Biochemist: A tryptophan sits on a strand of our target, facing the binder alongside a helix that carries a tyrosine and several acidic residues. The target is a START-like domain-containing protein from Bacteroidales, possibly just one domain of it, and the binder is a helical miniprotein of 77 residues.

Target: MRKVKISIERPLRSRSESIIWKLISTPSGLSRWIAEQVTQEGNSLVFTWGKPGQVYETRWARILDVEKNAAIRFLWEDEDDPEAYTEIAMVKLDVTDEIALCITDFSDPDDIESMTYMWNHDLDRLQNKMGI

Starting binder: MDYRETAEELFRLIDRLIERIEFDPASADPEYAYLFRLYRRSRRERAARPDEDDIHELQLILRQLLRYRRRQRRKKQ

This is the structural model for those sequences.
């Protein structure tokens, strides 16, 4: 079954390009909303959810591309389709000068709803915790 | 905060994911059995009055089951 592209756009209340860029492009920034811990080892990001002895997961992603103040693109190491990347991008909205995060991901068709839920939850966490 | 609606959405998403996993013959995996048992306990004990920690646990279970399913499908490729 071929993967389907998911696109999610979330307008943010902050207009600070540098704050938003750090939240999406650095291990410390990503660890504030996507995972409980994010570290970088070489050209890989390592995401950790939960804790050992409980529900626990570590997942590795290889960084494919970084465009400062615009986007970070990575590929999960357990993904066998090299075109099924994940991307977090910043775009400026026309009407309000707000910055929006645009998420691109790929999902099995049957899992689209769950994948979308997980992204929306992470984005809610970002906005609630950062006041953006 | 009333987390009941959030928990019910998570129950629905996880139940549907479990249905898809169990349709596949690999569902006897010990990793899956652990996650399934943890989910059943969580669903039974926390459905009526979930708190923020209960929601977090359900989200971790969903994430782990999604990754388990991805590995299960890759083995068939």
């Amino acid at each position: 079954m071929r993967k389907v592209k998911i696109s999610i756009e979330r307008p943010l209340r902050s207009r600070s390009e540098s704050i938003i860029w750090k939240l999406i492009s650095t291990p410390s920034g990503l660890s504030r909303w996507i995972a409980e811990q994010v570290t970088q080892e070489g050209n890989s990001l390592v995401f950790t959810w939960g804790k050992p002895g409980q529900v626990y997961e570590t997942r590795w992603a290889r960084i494919l591309d970084v465009e400062k103040n615009a986007a970070i693109r990575f590929l999960w190491e357990d993904e066998d389709d090299p075109e099924a990347y994940t991307e977090i991008a910043m775009v400026k909205l026309d009407v309000t000068d707000e910055i929006a995060l645009c998420i691109t991901d790929f999902s099995d068709p049957d899992d689209i709803e769950s994948m979308t839920y997980m992204w929306n939850h992470d984005l809610d966490r970002l906005q609630n915790k950062m006041g953006i | 905060m009333d987390y009941r609606e959030t928990a019910e959405e998570l129950f629905r998403l996880i139940d549907r994911l479990i249905e898809r996993i169990e349709f596949d013959p690999a569902s006897a995996d010990p990793e899956y059995a652990y996650l399934f048992r943890l989910y059943r306990r969580s669903r039974r004990e926390r459905a009526a009055r979930p708190d923020e920690d209960d929601i977090h646990e359900l989200q971790l279970i969903l994430r782990q089951l999604l990754r388990y399913r991805r590995r299960q499908r890759r083995k068939k490729q």

Structural biologist: All structures here are computed, and every verdict on binding comes from a predicted interface, never a measurement. Each round makes replacements in the working design, the best binder so far, and is compared with it.

Biochemist: What comes of leucine 17 to proline in helix 1, with leucine 62 to tryptophan in helix 3?

Structural biologist: The pair is predicted to diminish binding sharply. Position 62 trades the target's Tyr117 for Ser114, keeping Met118, and Pro17 makes no lasting contact. Proline may disrupt the helix or tryptophan may be too bulky; we can't separate them.

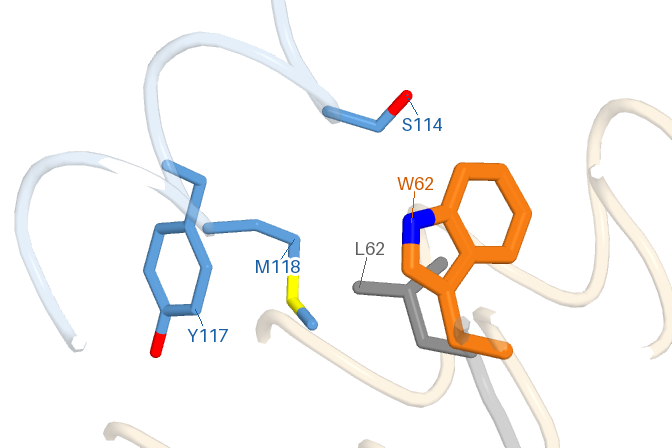
Leucine 62 to tryptophan, with the old side chain gray, the new one orange and the target's Ser114, Tyr117 and Met118 blue. Dashes in these pictures mark polar contacts in a single prediction; the description keeps to bonds found in a majority of the models.

Biochemist: And arginine 63 to tyrosine, in helix 3?

Structural biologist: That is expected to hurt badly. Tyrosine still rests against the target's Trp49 and Met118 but loses the salt bridge to Asp122. A rigid ring may fit less well than a long, flexible chain.

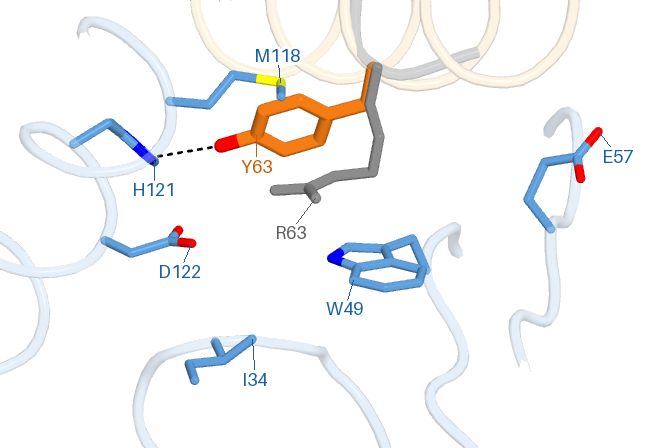
Arginine 63 to tyrosine, near the target's Trp49, Met118 and Asp122.

Biochemist: What about leucine 62 to lysine?

Structural biologist: It is computed to be strongly unfavorable. Packing against the target's Tyr117 and Met118 gives way to a hydrogen bond with the Ser114 backbone. This greasy patch probably suits a charge poorly.

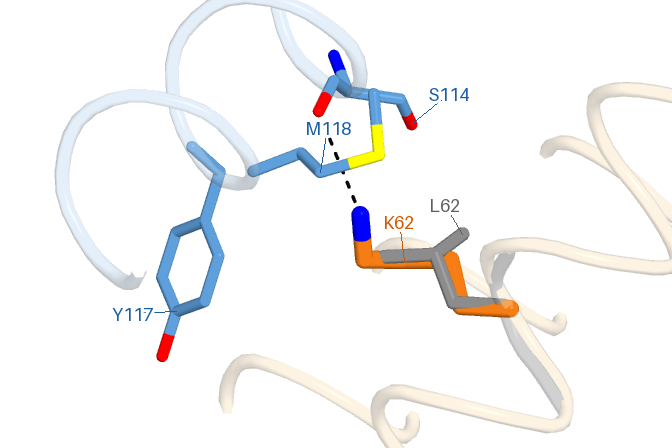
Leucine 62 to lysine, beside the target's Ser114, Tyr117 and Met118.

Biochemist: How does leucine 17 to arginine fare?

Structural biologist: Predicted binding hardly moves. Leucine only grazes the target's Asp111, while arginine forms a salt bridge with it. The binder's Arg20 shifts its own bridge from there to Asp110, so the gain may be offset. We keep leucine.

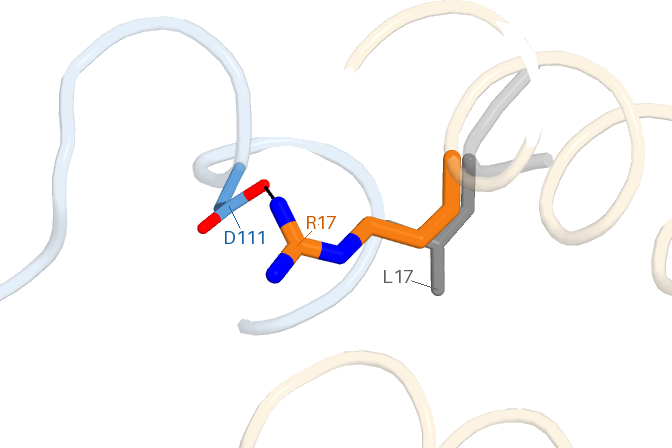
Leucine 17 to arginine, with the target's Asp111.

Biochemist: Arginine 74 to histidine, near the end of helix 3?

Structural biologist: No real change is expected, so arginine stays. Histidine gives up a hydrogen bond to the target's Asp78 backbone and makes others with Lys3, Glu79 and Asp80, apparently an even exchange.

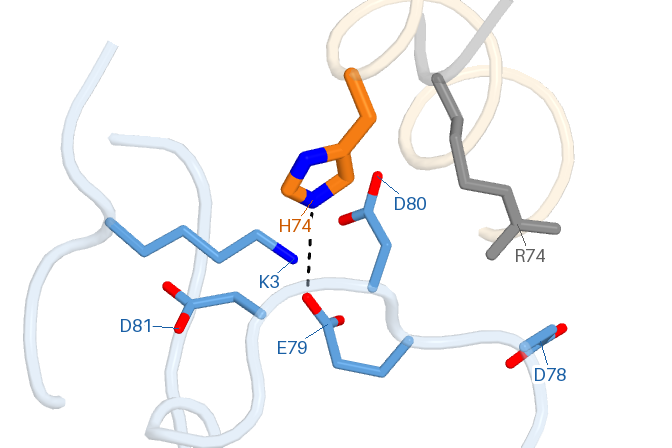
Arginine 74 to histidine, among the target's Lys3, Asp78, Glu79 and Asp80.

Biochemist: What does leucine 66 to glutamine do in that helix?

Structural biologist: It is predicted to impair binding. Leucine lies against the target's Asp111 and Ser114, whereas glutamine only hydrogen-bonds to Ser114. That bond may not repay the lost packing.

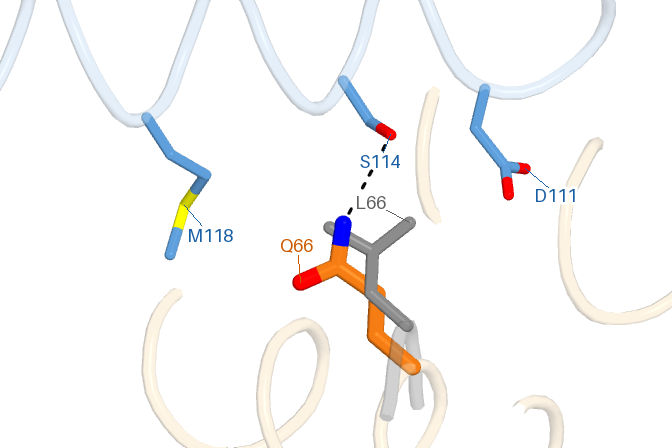
Leucine 66 to glutamine, near the target's Asp111, Ser114 and Met118.

Biochemist: Take leucine 17 to histidine together with isoleucine 61 to tryptophan, in helix 3.

Structural biologist: They are computed to be neutral and aren't kept. His17 settles against the target's Asp111 and hydrogen-bonds to Ser114, and Trp61 makes fuller contact with Val55. Meanwhile the binder's Arg20 and Arg63 lose polar contacts, perhaps cancelling the gains.

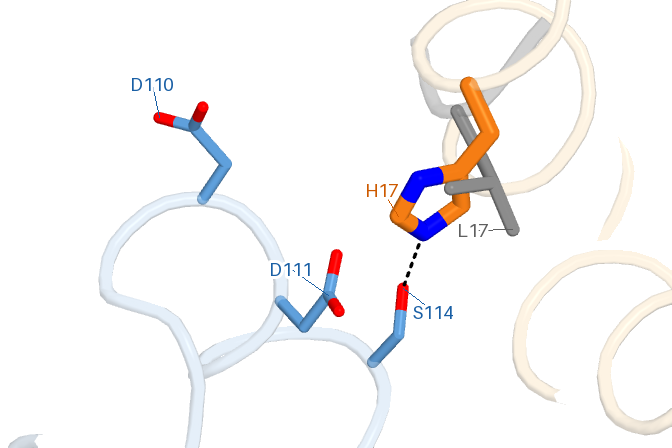
Leucine 17 to histidine, by the target's Asp110, Asp111 and Ser114.

Biochemist: And arginine 63 to leucine?

Structural biologist: A large drop in binding is predicted. Leucine still touches the target's Trp49 but reaches neither Met118 nor Asp122, which suggests that length matters here.

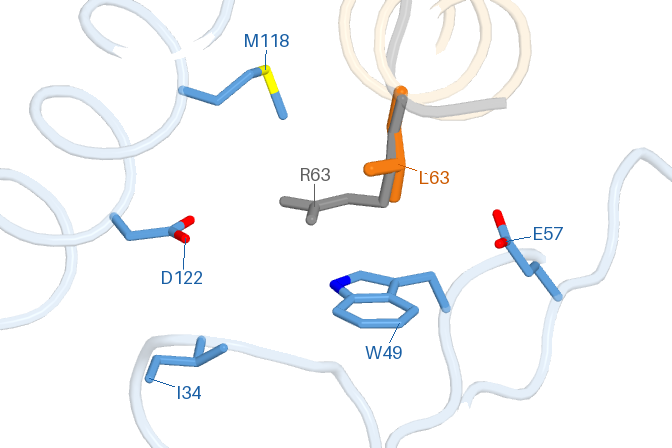
Arginine 63 to leucine, with the target's Trp49, Met118 and Asp122.

Biochemist: What happens with leucine 13 to lysine, in helix 1?

Structural biologist: We expect it to hurt. Lysine keeps contact with the target's Tyr117 and turns packing on Glu113 into a salt bridge, but the binder's Arg12 loses its bridge to that glutamate. Leucine's nonpolar surface may be worth more than another charge.

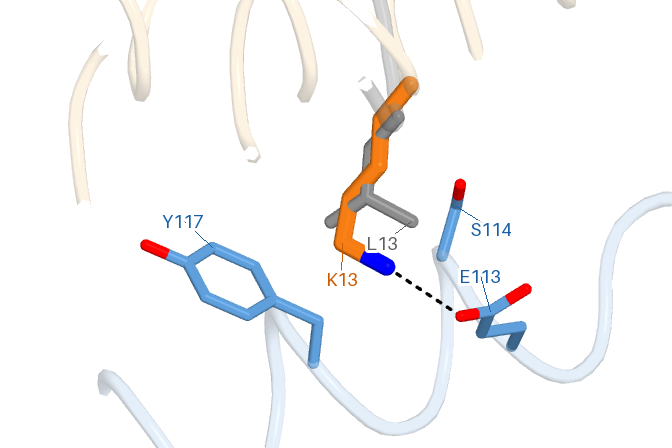
Leucine 13 to lysine, beside the target's Glu113 and Tyr117.

Biochemist: How about threonine 6 to methionine in helix 1, with glutamine 59 to phenylalanine in helix 3?

Structural biologist: This pair is predicted to boost binding and becomes the working design. Glutamine's hydrogen bonds to the target's Tyr117 and His121 give way to a ring nestled against both, and against Met118. Met6 stays at the fringe. Aromatic packing is a plausible cause, though neither replacement appears alone. The binder's Arg63 also loses its bridge to Asp122 and now lies along Glu57.

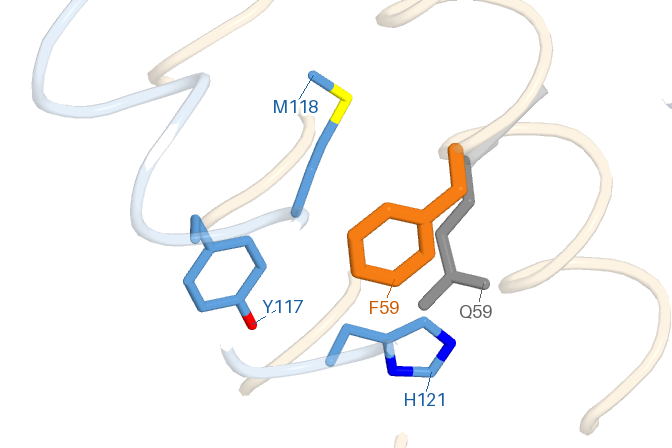
Glutamine 59 to phenylalanine, against the target's Tyr117, Met118 and His121.

Biochemist: What of arginine 70 to threonine and arginine 74 to tyrosine, both in helix 3?

Structural biologist: The prediction is essentially unchanged, and both arginines stay. Thr70 removes a positive charge near the target's Lys3 and Arg59 but loses Met115, while Tyr74 leaves Asp78 and Asp80 for Lys3. Reduced repulsion may balance the lost contacts.

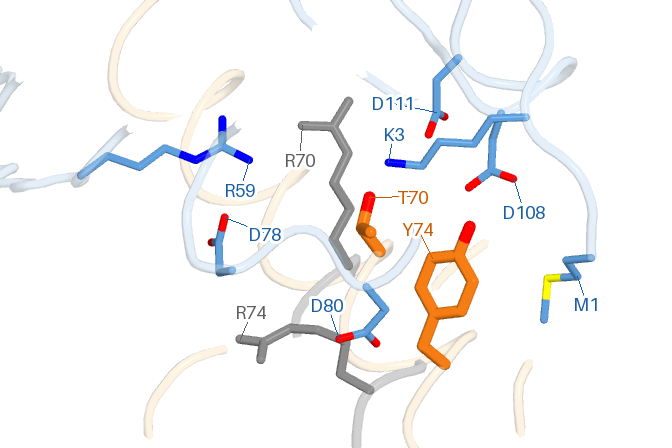
Arginine 70 to threonine and arginine 74 to tyrosine, near the target's Lys3, Arg59, Asp78 and Asp80.

Biochemist: With Phe59 in the binder, what does arginine 63 to leucine do?

Structural biologist: It is computed to be unfavorable. Leucine touches the same target residues as arginine, Trp49, Glu57 and Met118, so its own contacts don't explain the result. The binder's Phe59 does lose Tyr117, hinting at a subtler change in fit.

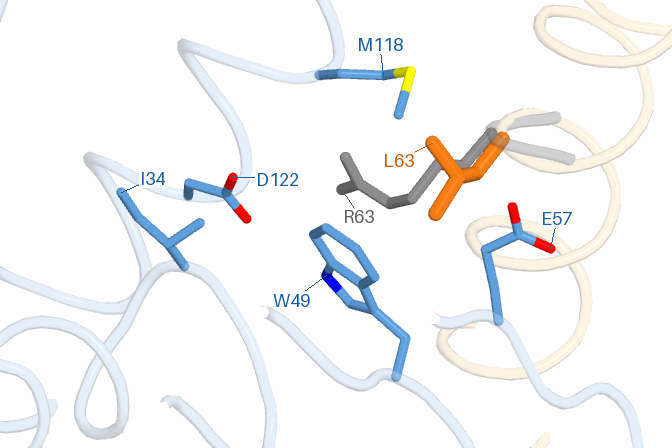
Arginine 63 to leucine, among the target's Trp49, Glu57 and Met118.

Biochemist: And glutamate 9 to leucine in helix 1, with arginine 70 to isoleucine?

Structural biologist: Together they are predicted to diminish binding. Both remove like-charge neighbors, and Leu9 keeps the target's Tyr117, but Ile70 loses Met115 and finds no stable partner. Packing on Ser114 also thins. Either replacement could be responsible.

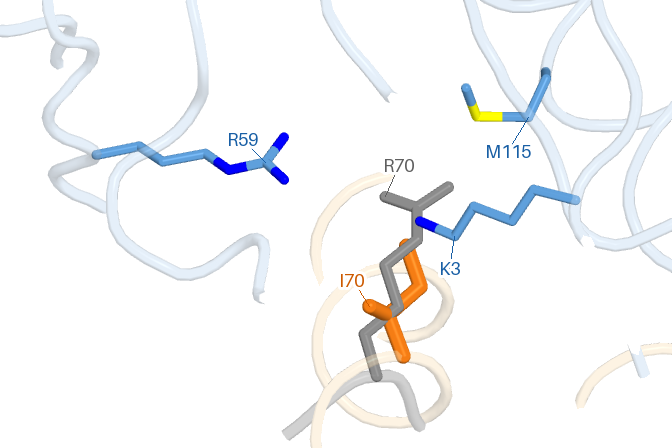
Arginine 70 to isoleucine, near the target's Lys3, Arg59 and Met115.

Biochemist: What about arginine 67 to alanine, in helix 3?

Structural biologist: Little difference is predicted, and it isn't adopted. Alanine gives up salt bridges to the target's Glu57 and Asp78, but the binder's Arg70 takes them over, probably covering the loss.

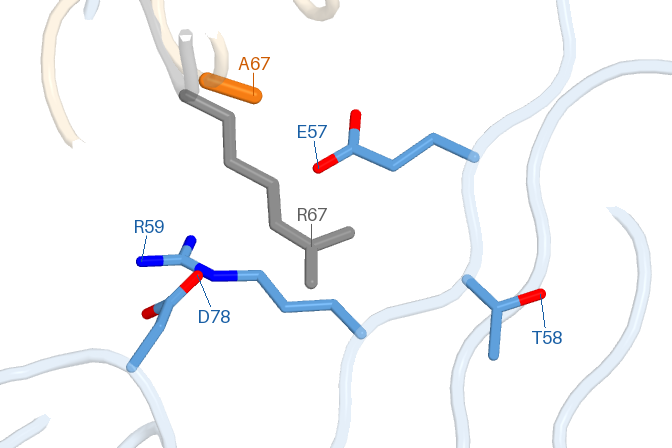
Arginine 67 to alanine, with the target's Glu57, Arg59 and Asp78.

Biochemist: Tyrosine 34 to histidine, in helix 2?

Structural biologist: That is computed to be neutral, so tyrosine remains. It only brushes the target's Gln54 and Val55, and histidine has no persistent contact, so there seems little to lose.

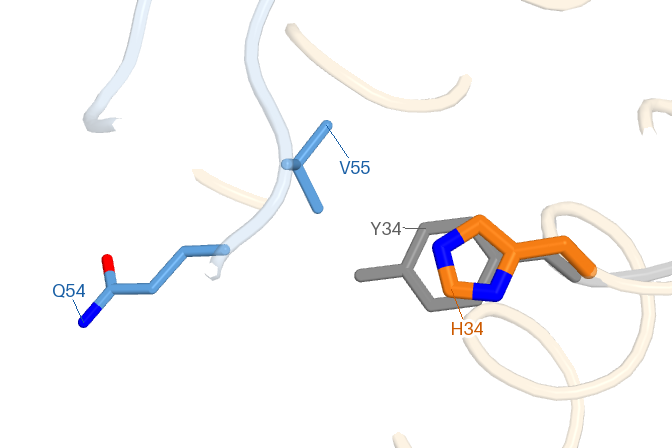
Tyrosine 34 to histidine, near the target's Gln54 and Val55.

Biochemist: How does glutamate 9 to threonine turn out?

Structural biologist: It is predicted to improve binding and joins the working design. Threonine keeps contact with the target's Tyr117 without putting a negative charge beside Glu113. Relief of that repulsion likely helps, even as the binder's Arg69 loses its salt bridges. Leucine removes the charge too, but its partner replacement obscures its effect.

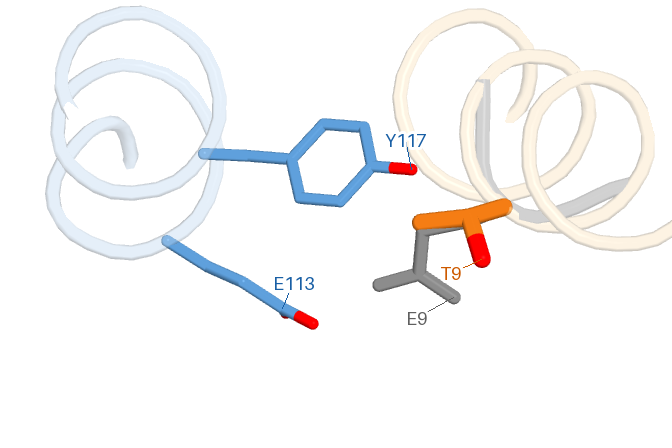
Glutamate 9 to threonine, beside the target's Glu113 and Tyr117.

Biochemist: And glutamine 64 to tyrosine with leucine 66 to lysine, in helix 3?

Structural biologist: They are expected to leave binding about level and aren't carried forward. Tyr64 loses the target's Val55 and a hydrogen bond to the Tyr56 backbone. Lys66 forms a salt bridge with Asp111 and hydrogen-bonds to Ser114 while still leaning on Met118. Gains and losses may cancel.

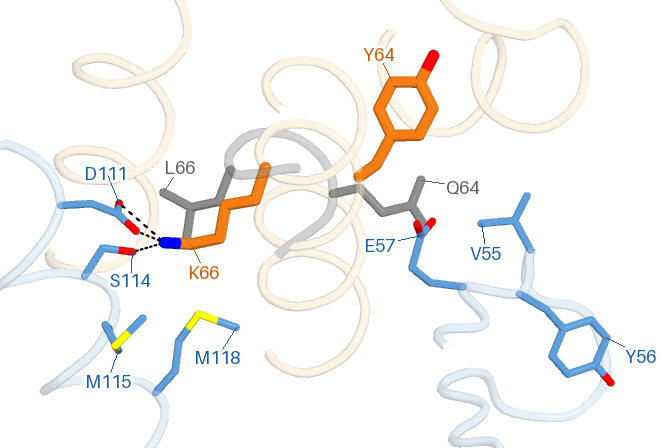
Glutamine 64 to tyrosine and leucine 66 to lysine, near the target's Val55, Tyr56, Asp111, Ser114 and Met118.

Biochemist: What does phenylalanine 59 to tryptophan do?

Structural biologist: It is predicted to impair binding severely. The larger ring reaches the target's Trp49 and hydrogen-bonds to His121, but leaves Tyr117. It may be too big to sit as phenylalanine does.

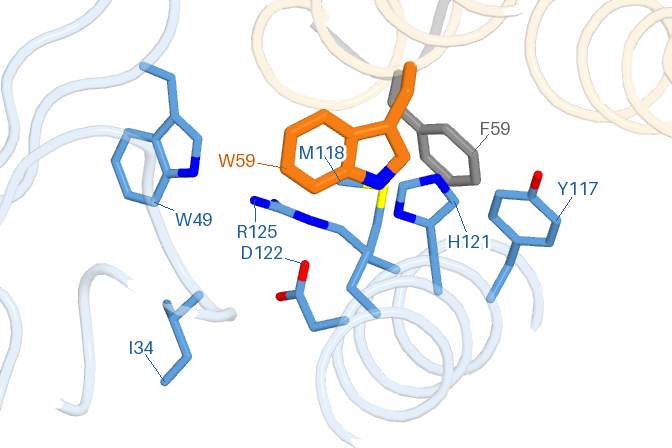
Phenylalanine 59 to tryptophan, among the target's Trp49, Tyr117, Met118 and His121.

Biochemist: And leucine 13 to asparagine?

Structural biologist: That is expected to hurt. Asparagine keeps the target's Glu113 and Ser114, hydrogen-bonding to the serine, but loses Tyr117. As with lysine, a polar group seems a poor substitute for leucine.

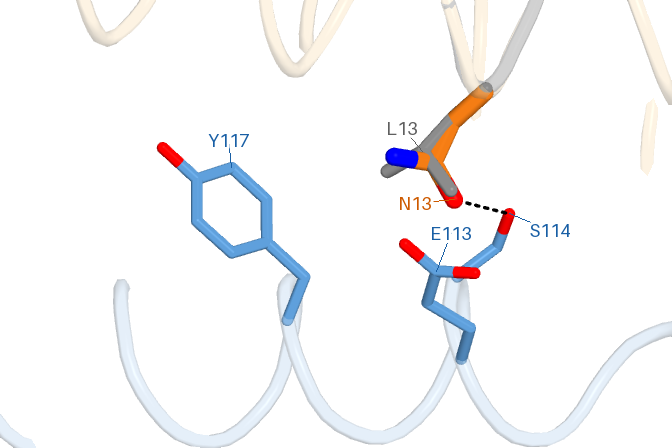
Leucine 13 to asparagine, by the target's Glu113, Ser114 and Tyr117.

Biochemist: Which design comes out best overall?

Structural biologist: The one with threonine 6 to methionine, glutamate 9 to threonine and glutamine 59 to phenylalanine. It is predicted to bind far better than the start, with a confidently modelled interface.

Final binder: MDYREMAETLFRLIDRLIERIEFDPASADPEYAYLFRLYRRSRRERAARPDEDDIHELFLILRQLLRYRRRQRRKKQ

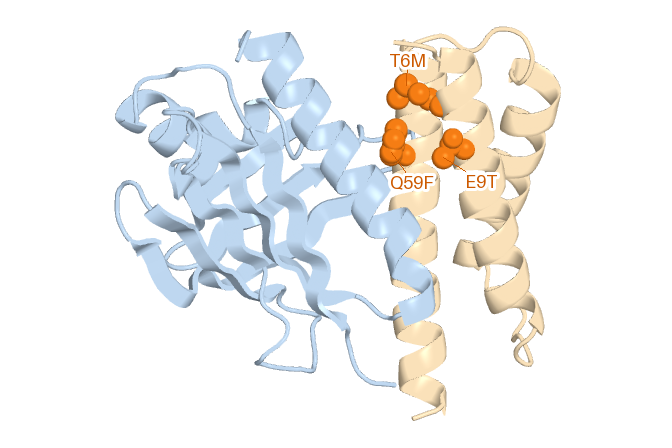
The final complex, with the target pale blue, the binder pale orange and the side chains that differ from the start as orange spheres.

Biochemist: So what does this target want from a binder?

Structural biologist: The predictions favor nonpolar packing along the target helix bearing Ser114, Tyr117, Met118 and His121, supplied by binder leucines at 13, 62 and 66 and a phenylalanine at 59. They prefer arginine at binder position 63, lying across the target's Trp49, Glu57 and Met118, and uncharged threonine at 9, near Glu113. The binder's Arg12, Arg16 and Arg20 meet acidic target residues, though no round replaces them. Binder positions 34, 67 and 74 look tolerant, as does 17 for arginine or histidine.

They disfavor lysine or asparagine at 13, lysine at 62, glutamine at 66, tryptophan at 59, and leucine or tyrosine at 63, and proline within a helix remains suspect. Above all, they argue against giving up snug packing just to gain a hydrogen bond or salt bridge.